Client: My target is a GOLPH3/VPS74 family protein from Aestuariivirga sp., possibly one domain of it, and I have a 75-residue minibinder.

Target: MMTVPEQLLLLTLDTETGEFLKLPEAYNRAAFAGAALMELALAGRIDSDLDRVWVVDPAVTGDAALDPVLSAMSAAGAPSNVERFVEKLVPLGAAVREAALNALLARGALERSEHKTLFRKPRTSFALQDRASLAGLKEALRAVLLGTAMPEPRDVCIMTLAKTCNLMDRVIPPEDSRKALDRLEAFSKTELIGQTVRRYLYLYERDIAQS

Starting binder: EEEEEEFEEQFSRVISFVLLLLLVFFDDNDDAIEIIEFLLLLLIARGSRRQRRFFSKLLEKVREKKERRRRRRRR

Modelled complex:
Amino acid sequence: MMTVPEQLLLLTLDTETGEFLKLPEAYNRAAFAGAALMELALAGRIDSDLDRVWVVDPAVTGDAALDPVLSAMSAAGAPSNVERFVEKLVPLGAAVREAALNALLARGALERSEHKTLFRKPRTSFALQDRASLAGLKEALRAVLLGTAMPEPRDVCIMTLAKTCNLMDRVIPPEDSRKALDRLEAFSKTELIGQTVRRYLYLYERDIAQS
Amino acid sequence: EEEEEEFEEQFSRVISFVLLLLLVFFDDNDDAIEIIEFLLLLLIARGSRRQRRFFSKLLEKVREKKERRRRRRRR
């Protein structure tokens, strides 16, 4: 199963040219550091309440994309200020990206090619070998957006990163973009959303009264 | 039956925890706030009563953060 950093990296890949989209540097660092942190949370290595975050299990994971982040969190102790914690982790984002790339290369999901052309600078490209995994990811995210599936925690992570990094056009194939847009608009402005929220508030108040 | 309730609670904790971390990482990003709000509304609309309770508490925090950003922009 692909990790969140690996999924994010693959979403930046132009499968036609074999080149990665260059995100603004600040976004690149924050997105990949966040991706590693999210994977550690999914793996049960960290926990949070609504105000702070801490390491639950500091043992080495064996994943080069995760262990530097886990180590930095462990060294920081148990801070009560999540924003300062995040500030220490963002500089690790470039290393997370590189480790995710190396993991994909090592297992053959990507293949690196060097091109010596008549042009002055050499060109490096990356061929996607594991097309099924990327296609499966996009299909899973599309199903959530179109309302045919309940999102899994990993899907929430990667969908949020994709939207934040302006990668959603790579998640939704062109033939489905209209359906997803129609659903998002309907979801944001329909009485169904309002009715669902009102029903939830009613049930929530009833549950409190019964406790 | 009890196994399913324990699994659903763990699942809801993980989702809420992950969304909280996303809010921290992308504090000043309107796109992050908007997609998280959308996903929470989707989860509330389709989730069990326990899942809806957990997600509603996080949704309140998301909307508070959205209002604080709106107020700072006015200044």

What is the site like?

Consultant: It is mostly helical, with nonpolar target residues such as L37, M38, V86, V156 and F187 among charged ones such as D47, K163 and R183. All structures and binding effects here are predictions and may be mistaken.

Client: What does V to P at position 24 do?

Consultant: Computed binding goes down sharply. The binder's V24, in helix 1, rests against target V82, E83 and V86, and the mutant has no reliable pose. Proline lacks a backbone NH and probably distorts the helix.

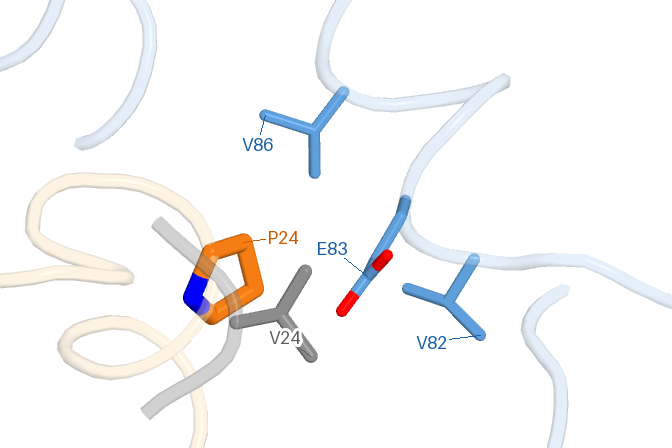
V to P at position 24, overlaid on the earlier pose near target V82, E83 and V86; close-ups show old side chains gray, new ones orange and target residues blue. The close-ups each come from a single predicted structure, whose polar contacts are dashed; only those that persist from model to model count as bonds in the text.

Client: And R to I at position 46?

Consultant: That is expected to hurt. In helix 2, arginine hydrogen-bonds to the backbone of target G147, despite the like charge of target R183 nearby. Isoleucine cannot make that bond, which may explain why its design cannot be placed with confidence.

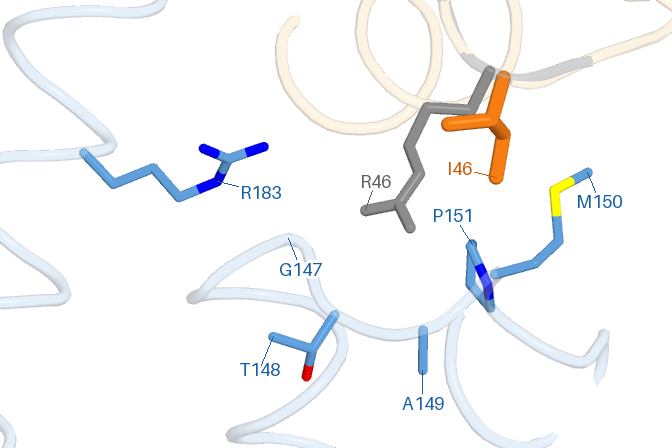
R to I at position 46, overlaid on the earlier pose near target G147 and R183.

Client: How about D to W at position 31?

Consultant: It is predicted to be very damaging. Aspartate lies against target K163, while tryptophan yields no dependable pose. A small polar residue suits the start of a helix, here helix 2, and the large ring may not fit.

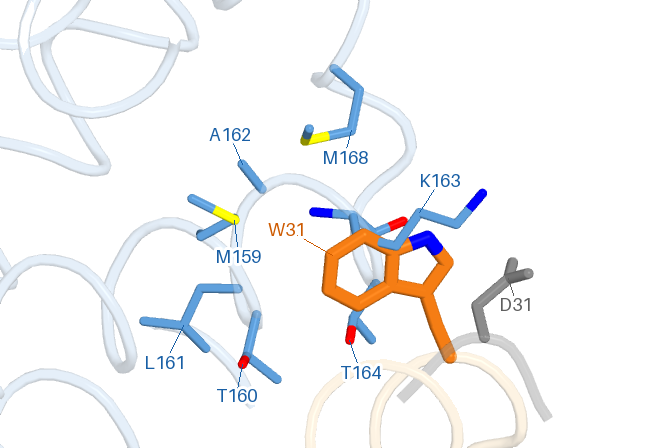
D to W at position 31, overlaid on the earlier pose near target K163 and T164.

Client: What about L to K at position 39?

Consultant: The design is predicted to bind far more weakly, with no convincing pose. This helix 2 leucine meets target V156 and M159, so lysine probably forces a charge into a greasy patch.

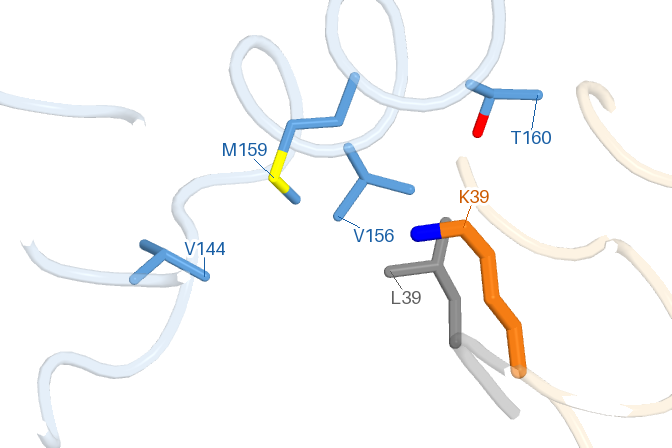
L to K at position 39, with target V156 and M159.

Client: Take F to H at position 11, L to M at 39, L to I at 42 and R to F at 52.

Consultant: Together they are predicted to be deleterious, and the pose becomes uncertain. The binder's F11 covers target E152 and P153, its L39 meets V156 and M159, and its L42 meets F187; its R52 has no steady partner. Several packing residues change at once, so none can be singled out. The starting binder remains the best design so far.

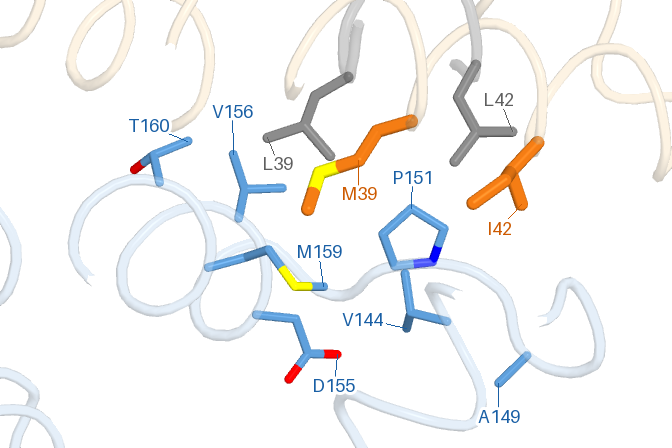
L to M at position 39 and L to I at 42, with target P151, V156 and M159.

Client: And I to N at position 36?

Consultant: Computed binding goes down. This helix 2 isoleucine leans on target T160, and asparagine gives no trustworthy pose. It offers less nonpolar surface and is a poorer helix former, either of which could matter.

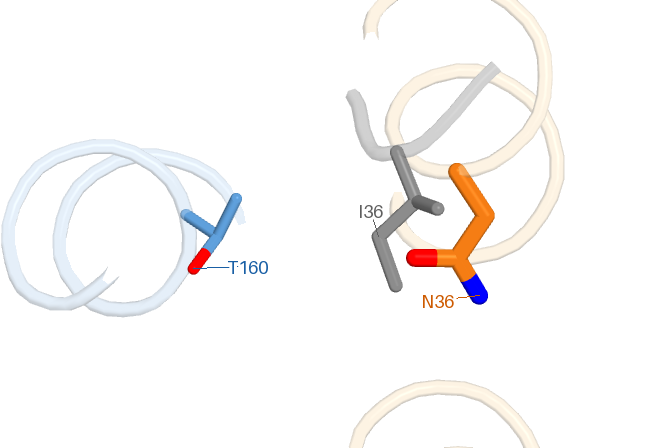
I to N at position 36, with target T160.

Client: What happens with L to E at position 42?

Consultant: It is predicted to bind much more tightly and becomes the best design so far. Leucine sits on target F187, whereas glutamate reaches target P151 and forms a salt bridge with target R183, plausibly the source of the gain. The pose also shifts: the binder's F7 and Q10 meet target P153, and Q10 hydrogen-bonds to the backbone of target L42, while binder I15, L19 and L22 lose contacts.

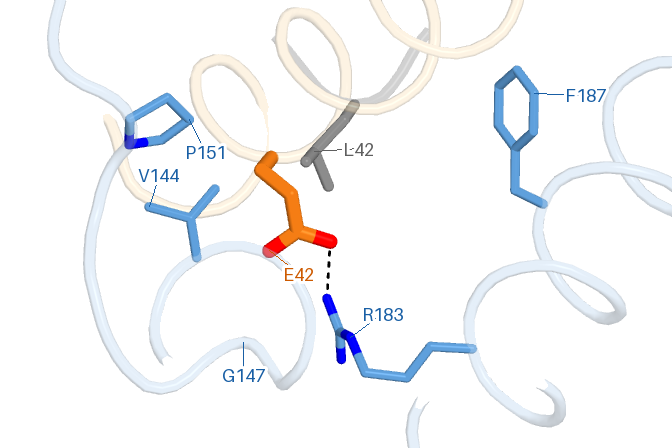
L to E at position 42, with target P151, R183 and F187.

Client: On that design, consider F to P at position 7, N to R at 29, A to V at 32 and E to V at 37.

Consultant: The set is expected to hurt. The binder's R29, in a loop, gains hydrogen bonds to target K163, T164 and N166, and its V32 fits more closely against T160, K163 and T164. But position 7 loses target P153, position 37 loses target F187, and the pose moves. Those losses may outweigh the gains.

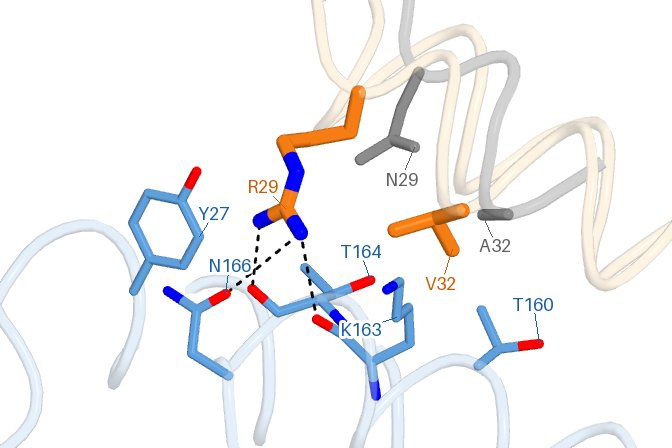
N to R at position 29 and A to V at 32, with target T160, K163, T164 and N166.

Client: What about just F to Y at position 11?

Consultant: Weaker binding is predicted. Phenylalanine in helix 1 covers target E152, P153 and V156, but tyrosine only grazes E152. The binder shifts, and its Q10 loses its hydrogen bond. There may be no comfortable place for the added hydroxyl.

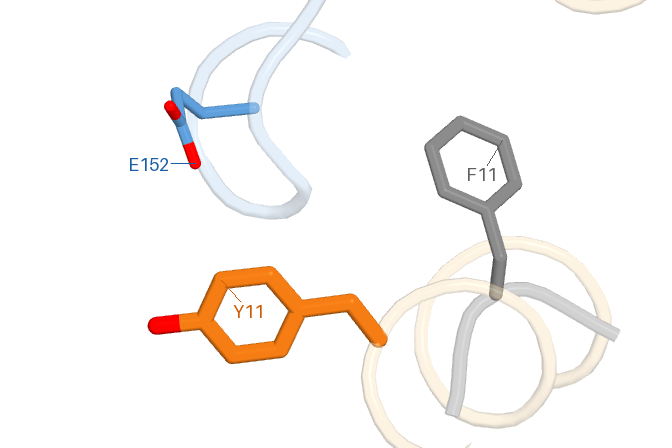
F to Y at position 11 near target E152, with the old binder overlaid on the new pose.

Client: Suppose I combine I to M at position 15, L to N at 22, F to V at 26 and K to R at 66.

Consultant: Computed binding goes down steeply. The binder's loop residue F26 spans target Y27, A30, A31 and T164, while valine reaches only Y27. Position 66 loses a salt bridge to target E191, position 22 loses a faint touch on T164, and position 15 keeps V156. The missing ring and bridge are plausible causes, though neither is isolated.

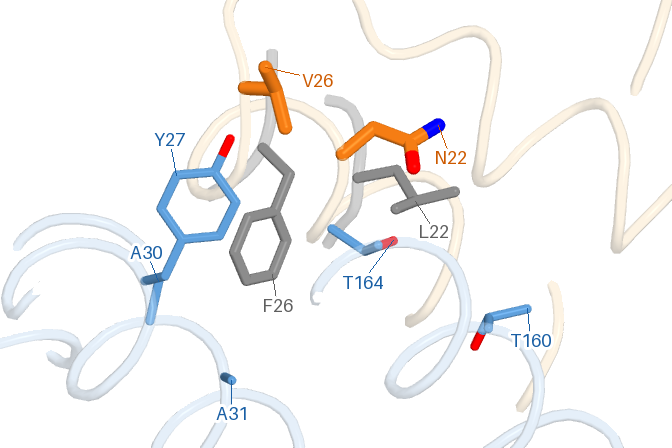
F to V at position 26 and L to N at 22, with target Y27, A30, A31 and T164.

Client: And F to N at position 11, S to L at 16, F to L at 38 and E to W at 42?

Consultant: These are predicted to be strongly deleterious, leaving no credible pose. They remove the ring on target P153, the serine beside D49, the ring against L145 and L184, and the salt bridge to R183. Any of these could contribute.

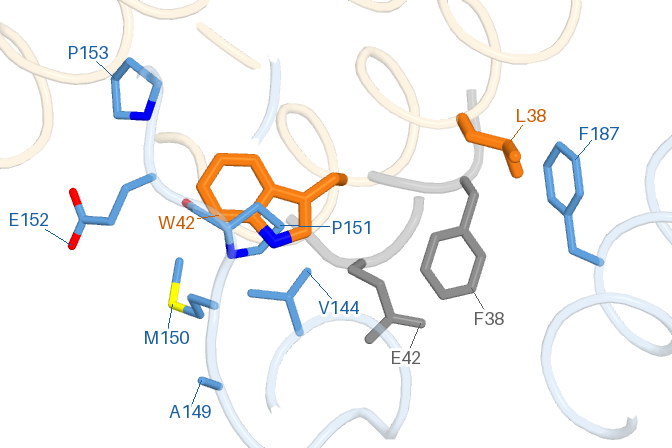
F to L at position 38 and E to W at 42, overlaid on the earlier pose near target P151 and F187.

Client: How do F to L at position 17, F to L at 25, D to N at 31 and R to Q at 46 fare?

Consultant: They are predicted to be advantageous, and all carry forward into the best design so far. In helix 1, the binder's L17 keeps target L37 and M38, trading I46 and V53 for S48, and its L25 keeps A30, V86 and V90 while covering less than phenylalanine. Binder N31 still meets target K163. Binder Q46 gives up target G147 but stays on M150 and removes a positive charge near R183. That relief may help, but the credit belongs to the group.

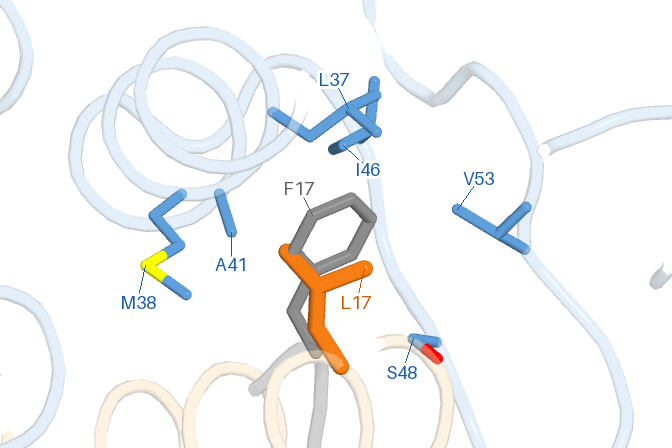
F to L at position 17, with target L37, M38, I46, S48 and V53.

Client: What does R to F at position 52 do alone?

Consultant: It is predicted to be highly damaging. The helix 3 arginine has no steady partner, while phenylalanine reaches target V197 and Y200. Helix 1 contacts also rearrange, with binder Q10 leaving target P153. The contacts do not clearly explain so large a loss.

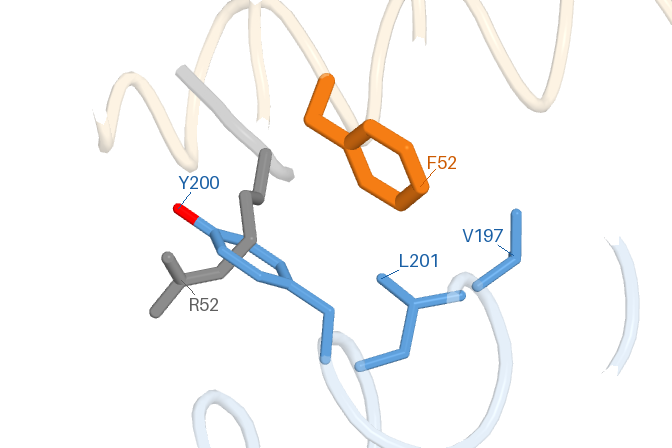
R to F at position 52 near target V197 and Y200, with the old binder overlaid on the new pose.

Client: And I to L at position 36?

Consultant: Computed binding goes up, making this the best design so far. Isoleucine now only brushes target V156 and T160, whereas leucine settles against T160. Helix 1 trades some contacts, with binder V18 gaining target C157. Leucine stays nonpolar, unlike asparagine, and its shape probably fits better.

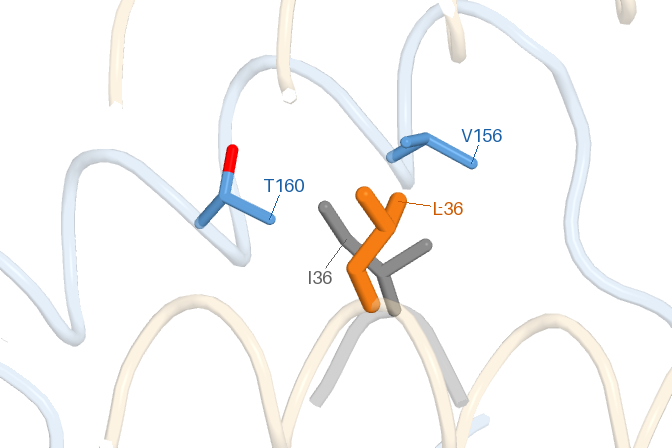
I to L at position 36, with target V156 and T160.

Client: What about V to I at position 18, N to S at 29, R to K at 53 and K to Q at 65?

Consultant: This design is predicted to bind more weakly. The binder's I18 adds target V156, but position 29 loses a hydrogen bond to the T164 backbone, 53 loses Y204, and 65 loses a salt bridge to D51. Conservative-looking mutations can remove the reach or charge a contact needs.

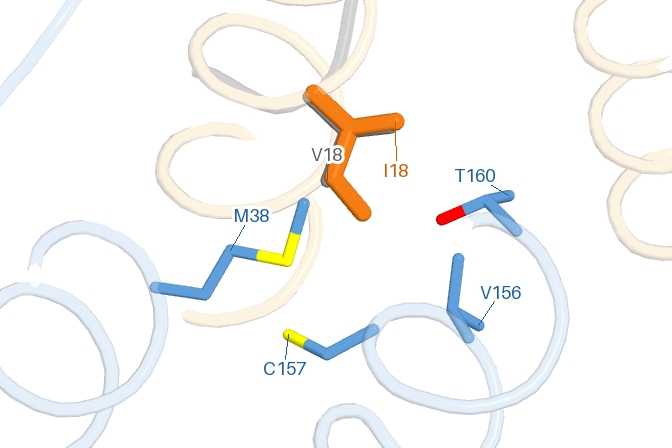
V to I at position 18, with target M38, V156, C157 and T160.

Client: Take L to S at position 17, L to I at 25, F to S at 38 and Q to V at 46.

Consultant: They are expected to hurt badly, and no reliable pose emerges. The serines strip nonpolar bulk from target L37 and M38, and from L145, L184 and F187. Isoleucine changes the shape facing target V86 and V90, and valine cannot keep the hydrogen bonds glutamine now makes to the backbone of target A149 and M150. Their separate effects are unknown.

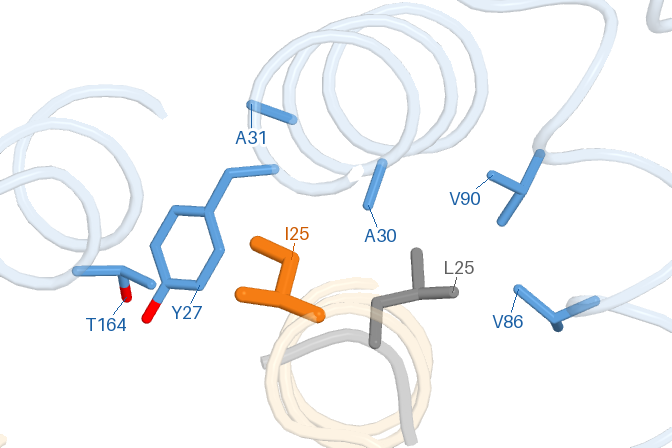
L to I at position 25, overlaid on the earlier pose near target A30, V86 and V90.

Client: And V to K at position 14?

Consultant: Much weaker binding is predicted. This helix 1 valine nestles among target L42, P153 and V156. Lysine hydrogen-bonds to the backbone of target L42 but loses V156, and the shifted pose costs binder Q10 its own bond there. A long charged chain seems ill suited to this nonpolar spot.

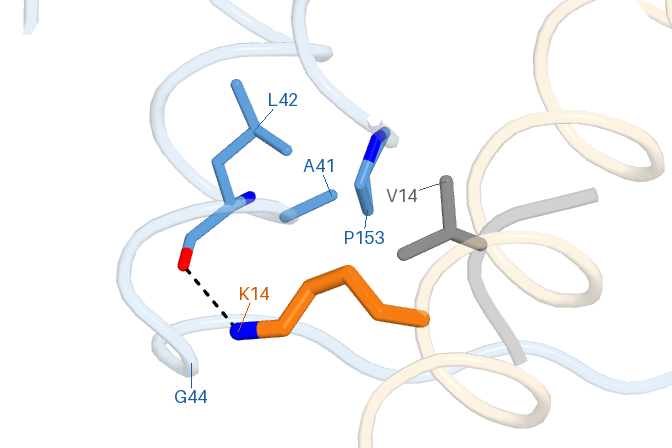
V to K at position 14 near target L42 and P153, with the old binder overlaid on the new pose.

Client: Which design is best overall?

Consultant: The one carrying L17, L25, N31, L36, E42 and Q46. It has a confidently modelled interface and is predicted to bind far more tightly than the start.

Sequence: EEEEEEFEEQFSRVISLVLLLLLVLFDDNDNAIEILEFLLLELIAQGSRRQRRFFSKLLEKVREKKERRRRRRRR

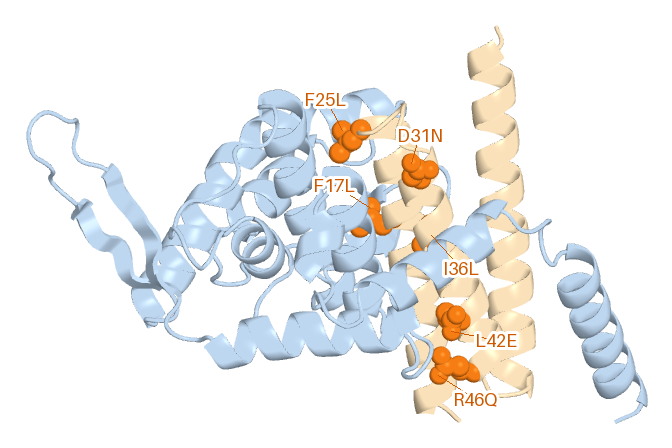
The final complex, with the target pale blue, the binder pale orange and side chains that differ from the start as orange spheres.

Client: So what does this target want from a binder?

Consultant: The predictions favor a nonpolar core on two helices. On the binder, that means F11 and V14 over target P153 and V156, leucines at 17, 21 and 25 along the surface from M38 to V90, and V24 against V86. It also means leucines at 36 and 39 against target T160 and M159, with rings at 26 and 38, although those two rings change only in groups.

Around that core, the clearest preference is glutamate at binder position 42, facing target R183. The favored design also has an uncharged hydrogen-bonding residue at 46, small polar residues at 29 and 31, and positive charges at 13 and 65 for target D47 and D51. The predictions argue against proline at 24, lysine at 14 or 39, tyrosine at 11, tryptophan at 31, asparagine at 36, isoleucine at 46 and phenylalanine at 52.